Q: What is the target, and where does the binder sit?

A: It is the sulfur carrier protein ThiS, from the PVC group. A nanobody lies across its strands and C-terminal tail. All structures and outcomes here are computed predictions, not assay results.

Q: Here is the target: MTRKGMDEMKLTVNGEEHDHQGDGSIDALLEELGAKKEHTALMLNGTVIPSEDWNATTLKENDEIEMLVFVGGG

And the starting nanobody: EVQLVESGGGLVQPGGSLTLSCAASGFTFSTYFMAWYRQAPGKKRELVAGVFRNGAALYMDSVKGRFTISRDNAKNSVYLQMNSLRAEDTAVYYCAAEGGLDPDQSYWGQGTLVTVSS

The two are predicted to dock like this:
């Protein structure tokens, strides 16, 4: 389904501009960046957001994200 | 050459405390997420605690309230204060530097053994 006039959301990810094409969810951002949810640590605007809180979090224009993929079991 | 050198491991009684230290060199320490991992015999390596560049921390559930991670960017060092130690905390503890979304940019120490036993 394509929304007419859908604008890119500009984010800063790890200090670099990222044009987010998704719905502003953390899950969509992870998919765009190829990061696995269970192996990712995320900080939004200076605050660590635990993975159990990601579904309740909506990203906004100019949000600053630090995302780190850590070594998991396996 | 990148080096991460852990210290502070040892034998401690249940309920005791230890402070682990990790001294880093050979890379721009202040730009890395720093972490402590552990691996007990016969188990997979697991993230224990991590600290972002700005000092914000995260912890695995079983160590919350007992362990504190911190960093000193001026000394290129990361620390793990371990309190109220339990036998299940026995493991080799590894310092790691995570370079963002590229796992090939991660660096590892050689580990320090923590044994919690009566």
């Amino acid at each position: 389904m394509t929304r007419k006039g859908m604008d890119e959301m500009k984010l800063t990810v790890n200090g670099e501009e990222h044009d987010h094409q998704g719905d502003g969810s953390i899950d969509a951002l992870l998919e765009e960046l190829g990061a696995k949810k269970e192996h990712t640590a995320l900080m939004l605007n200076g605050t660590v957001i635990p993975s159990e809180d990601w579904n309740a979090t909506t990203l906004k224009e100019n949000d600053e994200i630090e995302m780190l993929v850590f070594v998991g079991g396996g | 050459e990148v080096q991460l050198v852990e210290s502070g491991g040892g034998l401690v009684q249940p309920g005791g405390s230890l402070t682990l230290s990790c001294a880093a060199s050979g890379f721009t320490f202040s730009t890395y997420f720093m972490a402590w991992y552990r691996q007990a015999p016969g188990k997979k390596r697991e993230l224990v605690a991590g600290v972002f560049r700005n000092g914000a921390a995260l912890y695995m559930d079983s160590v919350k309230g007992r362990f504190t991670i911190s960093r000193d960017n001026a000394k290129n060092s990361v620390y793990l204060q371990m309190n109220s130690l339990r036998a299940e905390d026995t493991a080799v503890y590894y310092c790691a530097a995570e370079g963002g979304l590229d796992p090939d940019q991660s660096y590892w120490g050689q580990g320090t053994l923590v044994t919690v036993s009566s």

Numbering is sequential along each chain. What do F33I in CDR1 and R53T in CDR2 do?

A: The modelled interface improves greatly, making this the running best. Ile33 rests against target Leu68, as Phe33 did. Arg53's salt bridge to target Glu66 gives way to hydrogen bonds from Thr53's side chain and backbone. A short polar residue may fit better here, though either replacement could be responsible.

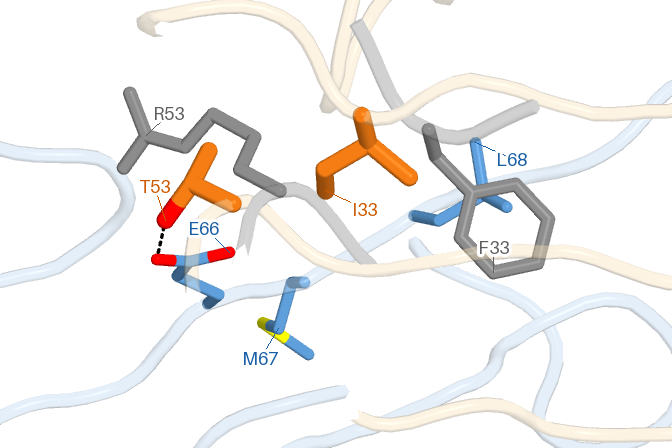
F33I and R53T near target Glu66 and Leu68, with old side chains gray, new ones orange and target residues blue. These views use one predicted model apiece and draw its polar contacts as dashes; the text counts only contacts that most of the models share.

Q: What about L101A and P103I in CDR3?

A: The calculation is essentially indifferent, so the running best stands. Ala101 gives up leucine's contacts with target Leu33 and Met67. Ile103 keeps proline's contact with target Val69 and trades Val71 for Ala35. New packing by binder Ile33 may offset the losses.

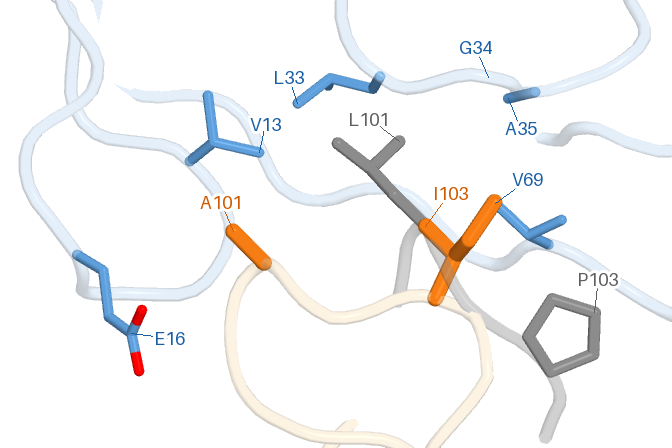
L101A and P103I near target Leu33, Ala35 and Val69, with the old binder overlaid on the new pose.

Q: And E98Q with S106I, also in CDR3?

A: This variant is favored and becomes the running best. Gln98 still touches target Leu68 and adds hydrogen bonds to the backbone of Met67 and Val69, plausibly because an amide can donate where glutamate cannot. Ile106 reaches target Val71, whereas serine had no lasting contact.

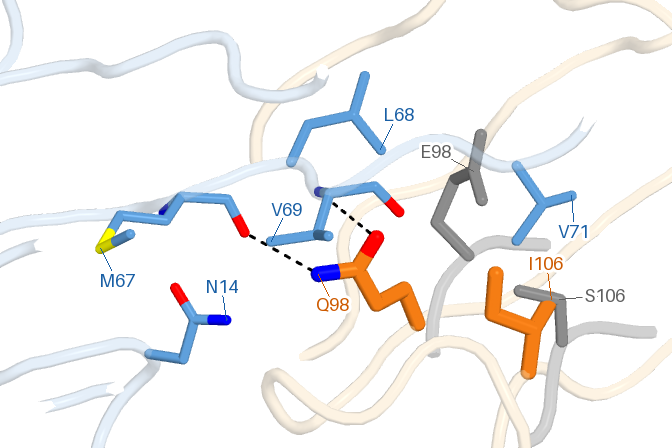
E98Q and S106I beside target Met67, Val69 and Val71.

Q: How do I33V in CDR1 and L58S in CDR2 fare?

A: The modelled interface deteriorates. The shorter Val33 loses target Met67, while Ser58 loses target Leu68 and only grazes Ala41. Both remove nonpolar surface, probably leaving this patch less well covered.

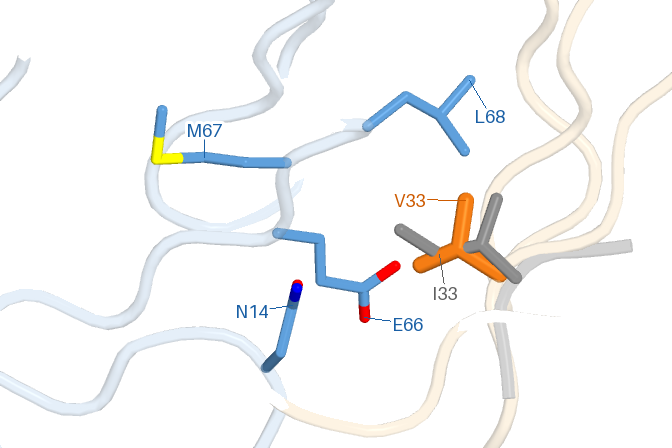
I33V beside target Glu66, Met67 and Leu68.

Q: What happens with G50Y in CDR2 and Q98M in CDR3?

A: They are strongly disfavored. No reliable binding arrangement emerges, so contacts cannot explain why. Tyrosine might crowd target Leu68, which Gly50 brushes, and methionine lacks Gln98's hydrogen-bonding amide.

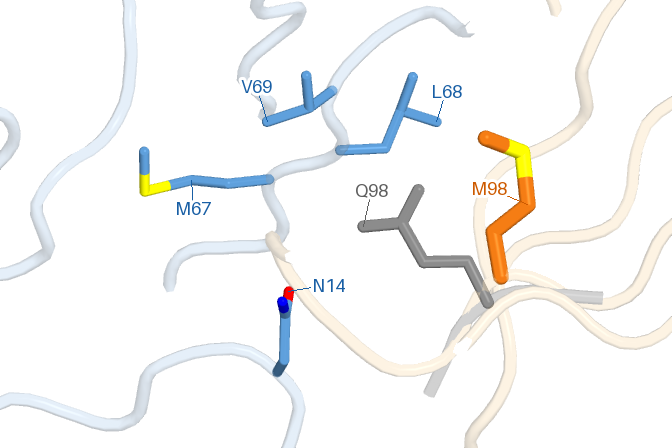
Q98M with target Met67, Leu68 and Val69.

Q: And Q98R alone?

A: The modelled interface deteriorates sharply. Arg98 only skims target Asn14 and Met67, losing glutamine's bonds to the target backbone and its packing against Leu68. Arginine seems a poor fit for this strand edge.

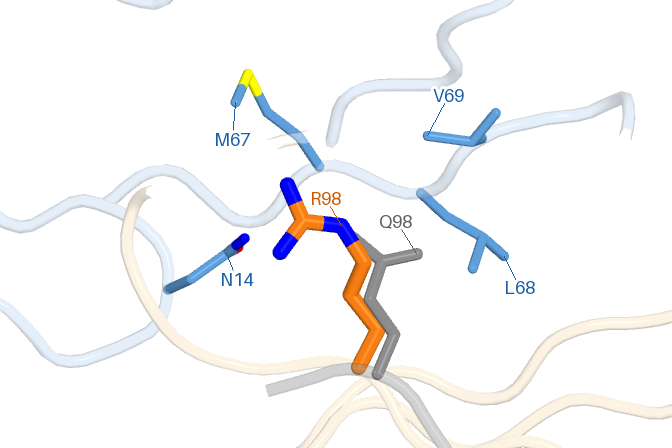
Q98R near target Asn14, Met67 and Leu68.

Q: What does T53K do in CDR2?

A: The calculation disfavors it. Lys53 keeps the backbone hydrogen bond to target Glu66 but loses the one from threonine's hydroxyl. Despite the opposite charges, no salt bridge appears in its place.

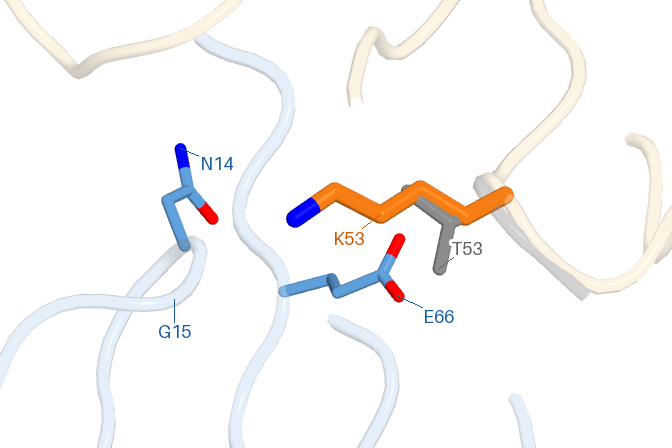
T53K beside target Glu66.

Q: How about N54D in CDR2 with I106L in CDR3?

A: This pair is disfavored. Asp54 still touches target Met43 but loses the hydrogen bond to Gly46's backbone, presumably for want of a donor. Leu106 does not hold isoleucine's contact with target Val71.

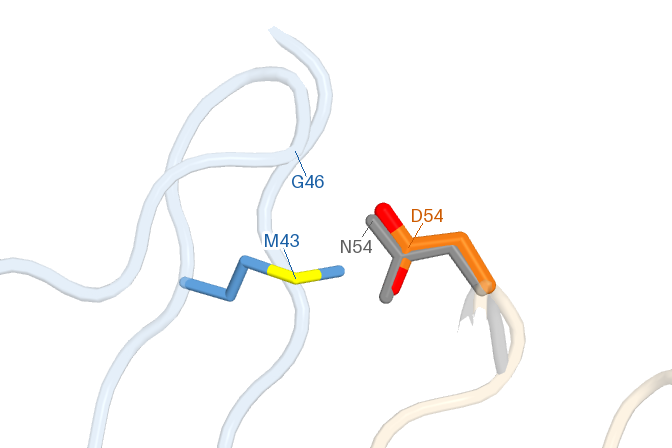
N54D near target Met43 and Gly46.

Q: And G50E in CDR2 with L101A in CDR3?

A: The modelled interface deteriorates greatly. Glu50 presses against target Leu68, while Ala101 loses target Val13, Leu33 and Met67. Since L101A was tolerated in another pairing, a charge against nonpolar surface is the likelier cause, though it is not isolated.

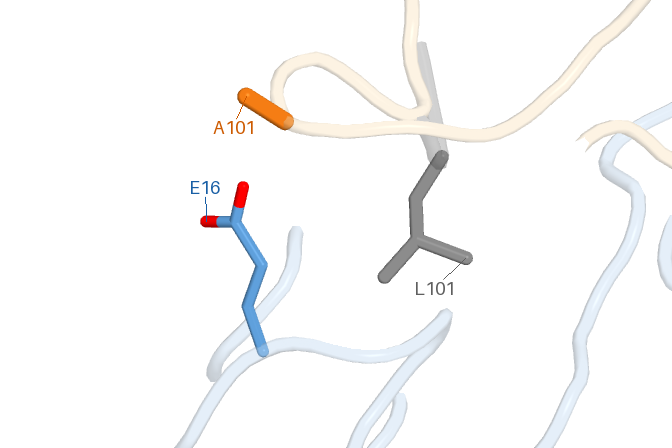
L101A near target Glu16, with the old binder overlaid on the new pose.

Q: What comes of F52Y and T53A in CDR2?

A: The calculation strongly disfavors them. Tyr52 keeps most of phenylalanine's packing and adds a hydrogen bond to target Ala41's backbone. Ala53, however, loses all of threonine's contacts with target Glu66, which may outweigh that gain.

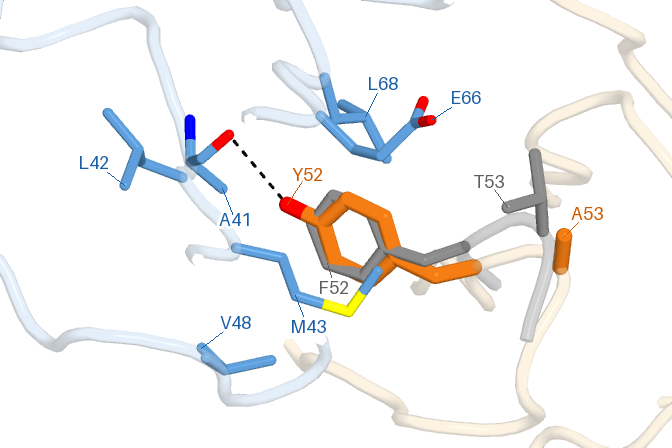
F52Y and T53A near target Ala41, Met43 and Glu66.

Q: And T53N with A56Y, in the same loop?

A: They are heavily disfavored too. Asn53 preserves both bonds to target Glu66, so those alone cannot explain it. Tyr56 settles against target Val48, which alanine only grazed, while binder Phe52 loses that contact, suggesting competition. Binder Gln98 and Leu101 also lose contacts with target Met67.

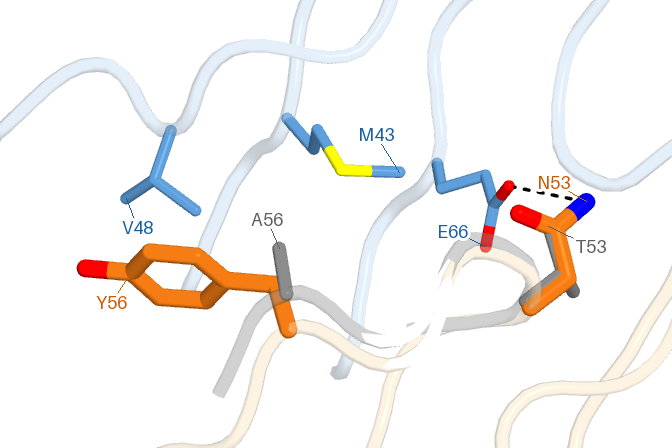
T53N and A56Y near target Met43, Val48 and Glu66.

Q: What about T53V in CDR2 with G99A in CDR3?

A: A large deterioration of the modelled interface follows. Valine resembles threonine in shape but lacks its hydroxyl, and both hydrogen bonds to target Glu66 vanish. Ala99's new backbone bond to target Asn14 apparently cannot compensate.

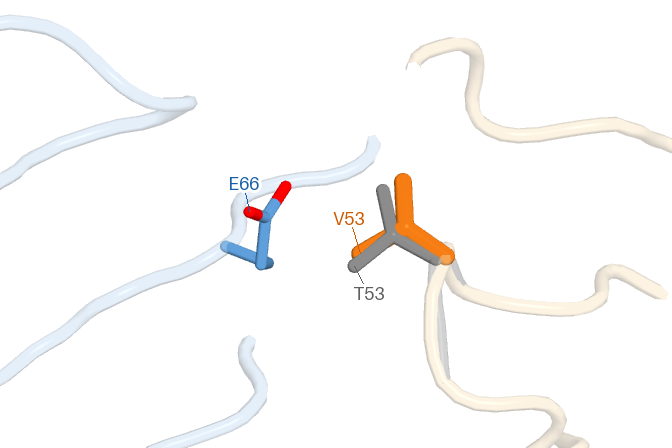
T53V beside target Glu66.

Q: How do Q98D and L101F fare in CDR3?

A: The variant is disfavored. Asp98 touches target Leu68 but lacks glutamine's bonds to the target backbone. Phe101 keeps target Val13 and Leu33 yet loses Met67, so the larger ring gains no partners.

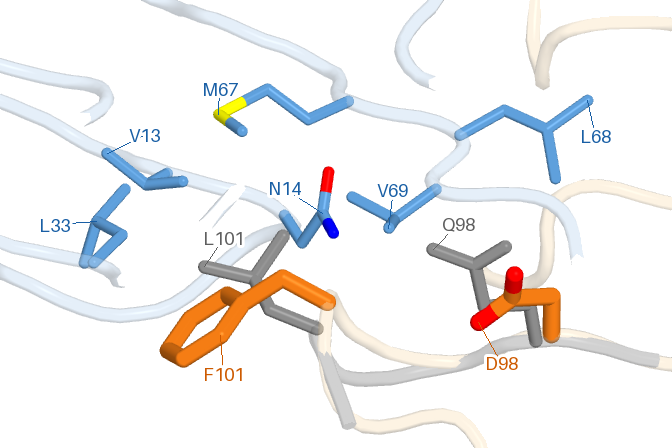
Q98D and L101F near target Val13, Leu33 and Met67.

Q: And F52M alone, in CDR2?

A: The modelled interface deteriorates. Met52 retains target Ala41, Met43 and Glu66 but loses Val48 and Leu68. A broad ring probably spans this patch better than a flexible chain.

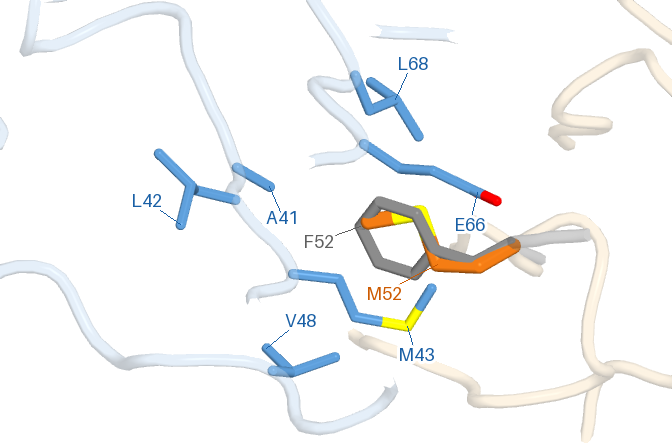
F52M among target Ala41, Met43, Val48 and Leu68.

Q: What does G99K do in CDR3?

A: The modelled interface improves, giving a new running best. Gly99 only brushed target Asn14, whereas Lys99 hydrogen-bonds to it through its backbone. The benefit may therefore come from loop shape rather than charge.

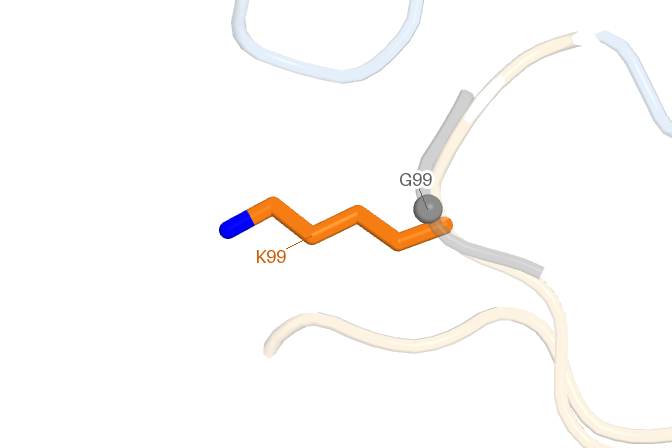
G99K, with no target residue near enough to draw.

Q: And A56Y in CDR2 with Q98D in CDR3?

A: The calculation disfavors them by a wide margin. Tyr56 again reaches target Val48. Gln98, which in this running best simply lies against target Leu68, loses that contact as aspartate, and binder Leu101 loses target Met67. Neither replacement can be blamed alone.

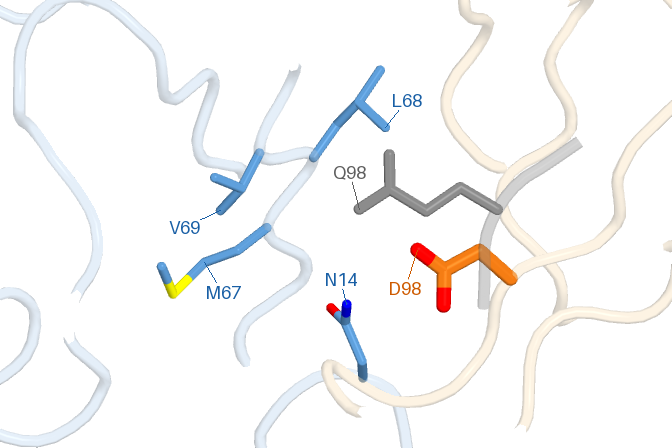
Q98D near target Asn14, Met67 and Leu68.

Q: Which design is best overall?

A: The one carrying F33I, R53T, E98Q, G99K and S106I. It is strongly favored over the start, with a confidently predicted interface: EVQLVESGGGLVQPGGSLTLSCAASGFTFSTYIMAWYRQAPGKKRELVAGVFTNGAALYMDSVKGRFTISRDNAKNSVYLQMNSLRAEDTAVYYCAAQKGLDPDQIYWGQGTLVTVSS

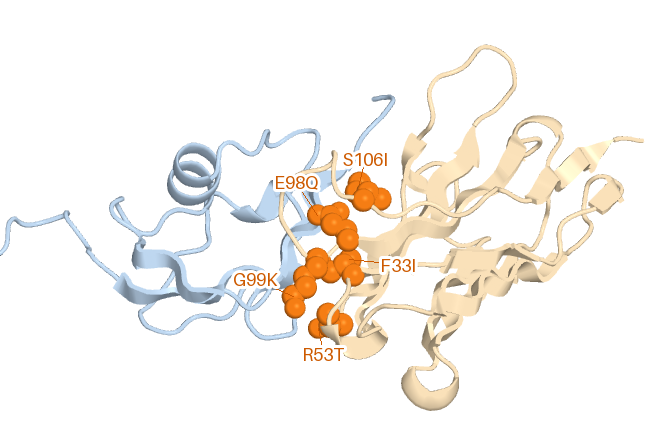
The final complex, target pale blue and binder pale orange, with changed side chains as orange spheres.

Q: What does this target want from a binder?

A: The predictions favor nonpolar cover with well-placed hydrogen bonds. The binder's aromatic Phe52 spans the patch around target Met43, its aliphatic Ile33 and Leu47 meet target Leu68, and its Leu101 reaches target Leu33 and Met67. Framework Tyr37 and Trp108 hold target Val71.

Neutral polar side chains are preferred at binder Thr53, facing target Glu66, at binder Asn54, facing target Gly46, and at binder Gln98, beside target Leu68. Binder Lys99 adds a backbone bond to target Asn14.

The predictions argue against losing the ring at binder position 52, or putting lysine at 53 or arginine at 98. On paired replacements only, they also discourage larger residues at 50 and 56, smaller ones at 33 and 58, and aspartate at 54 or 98.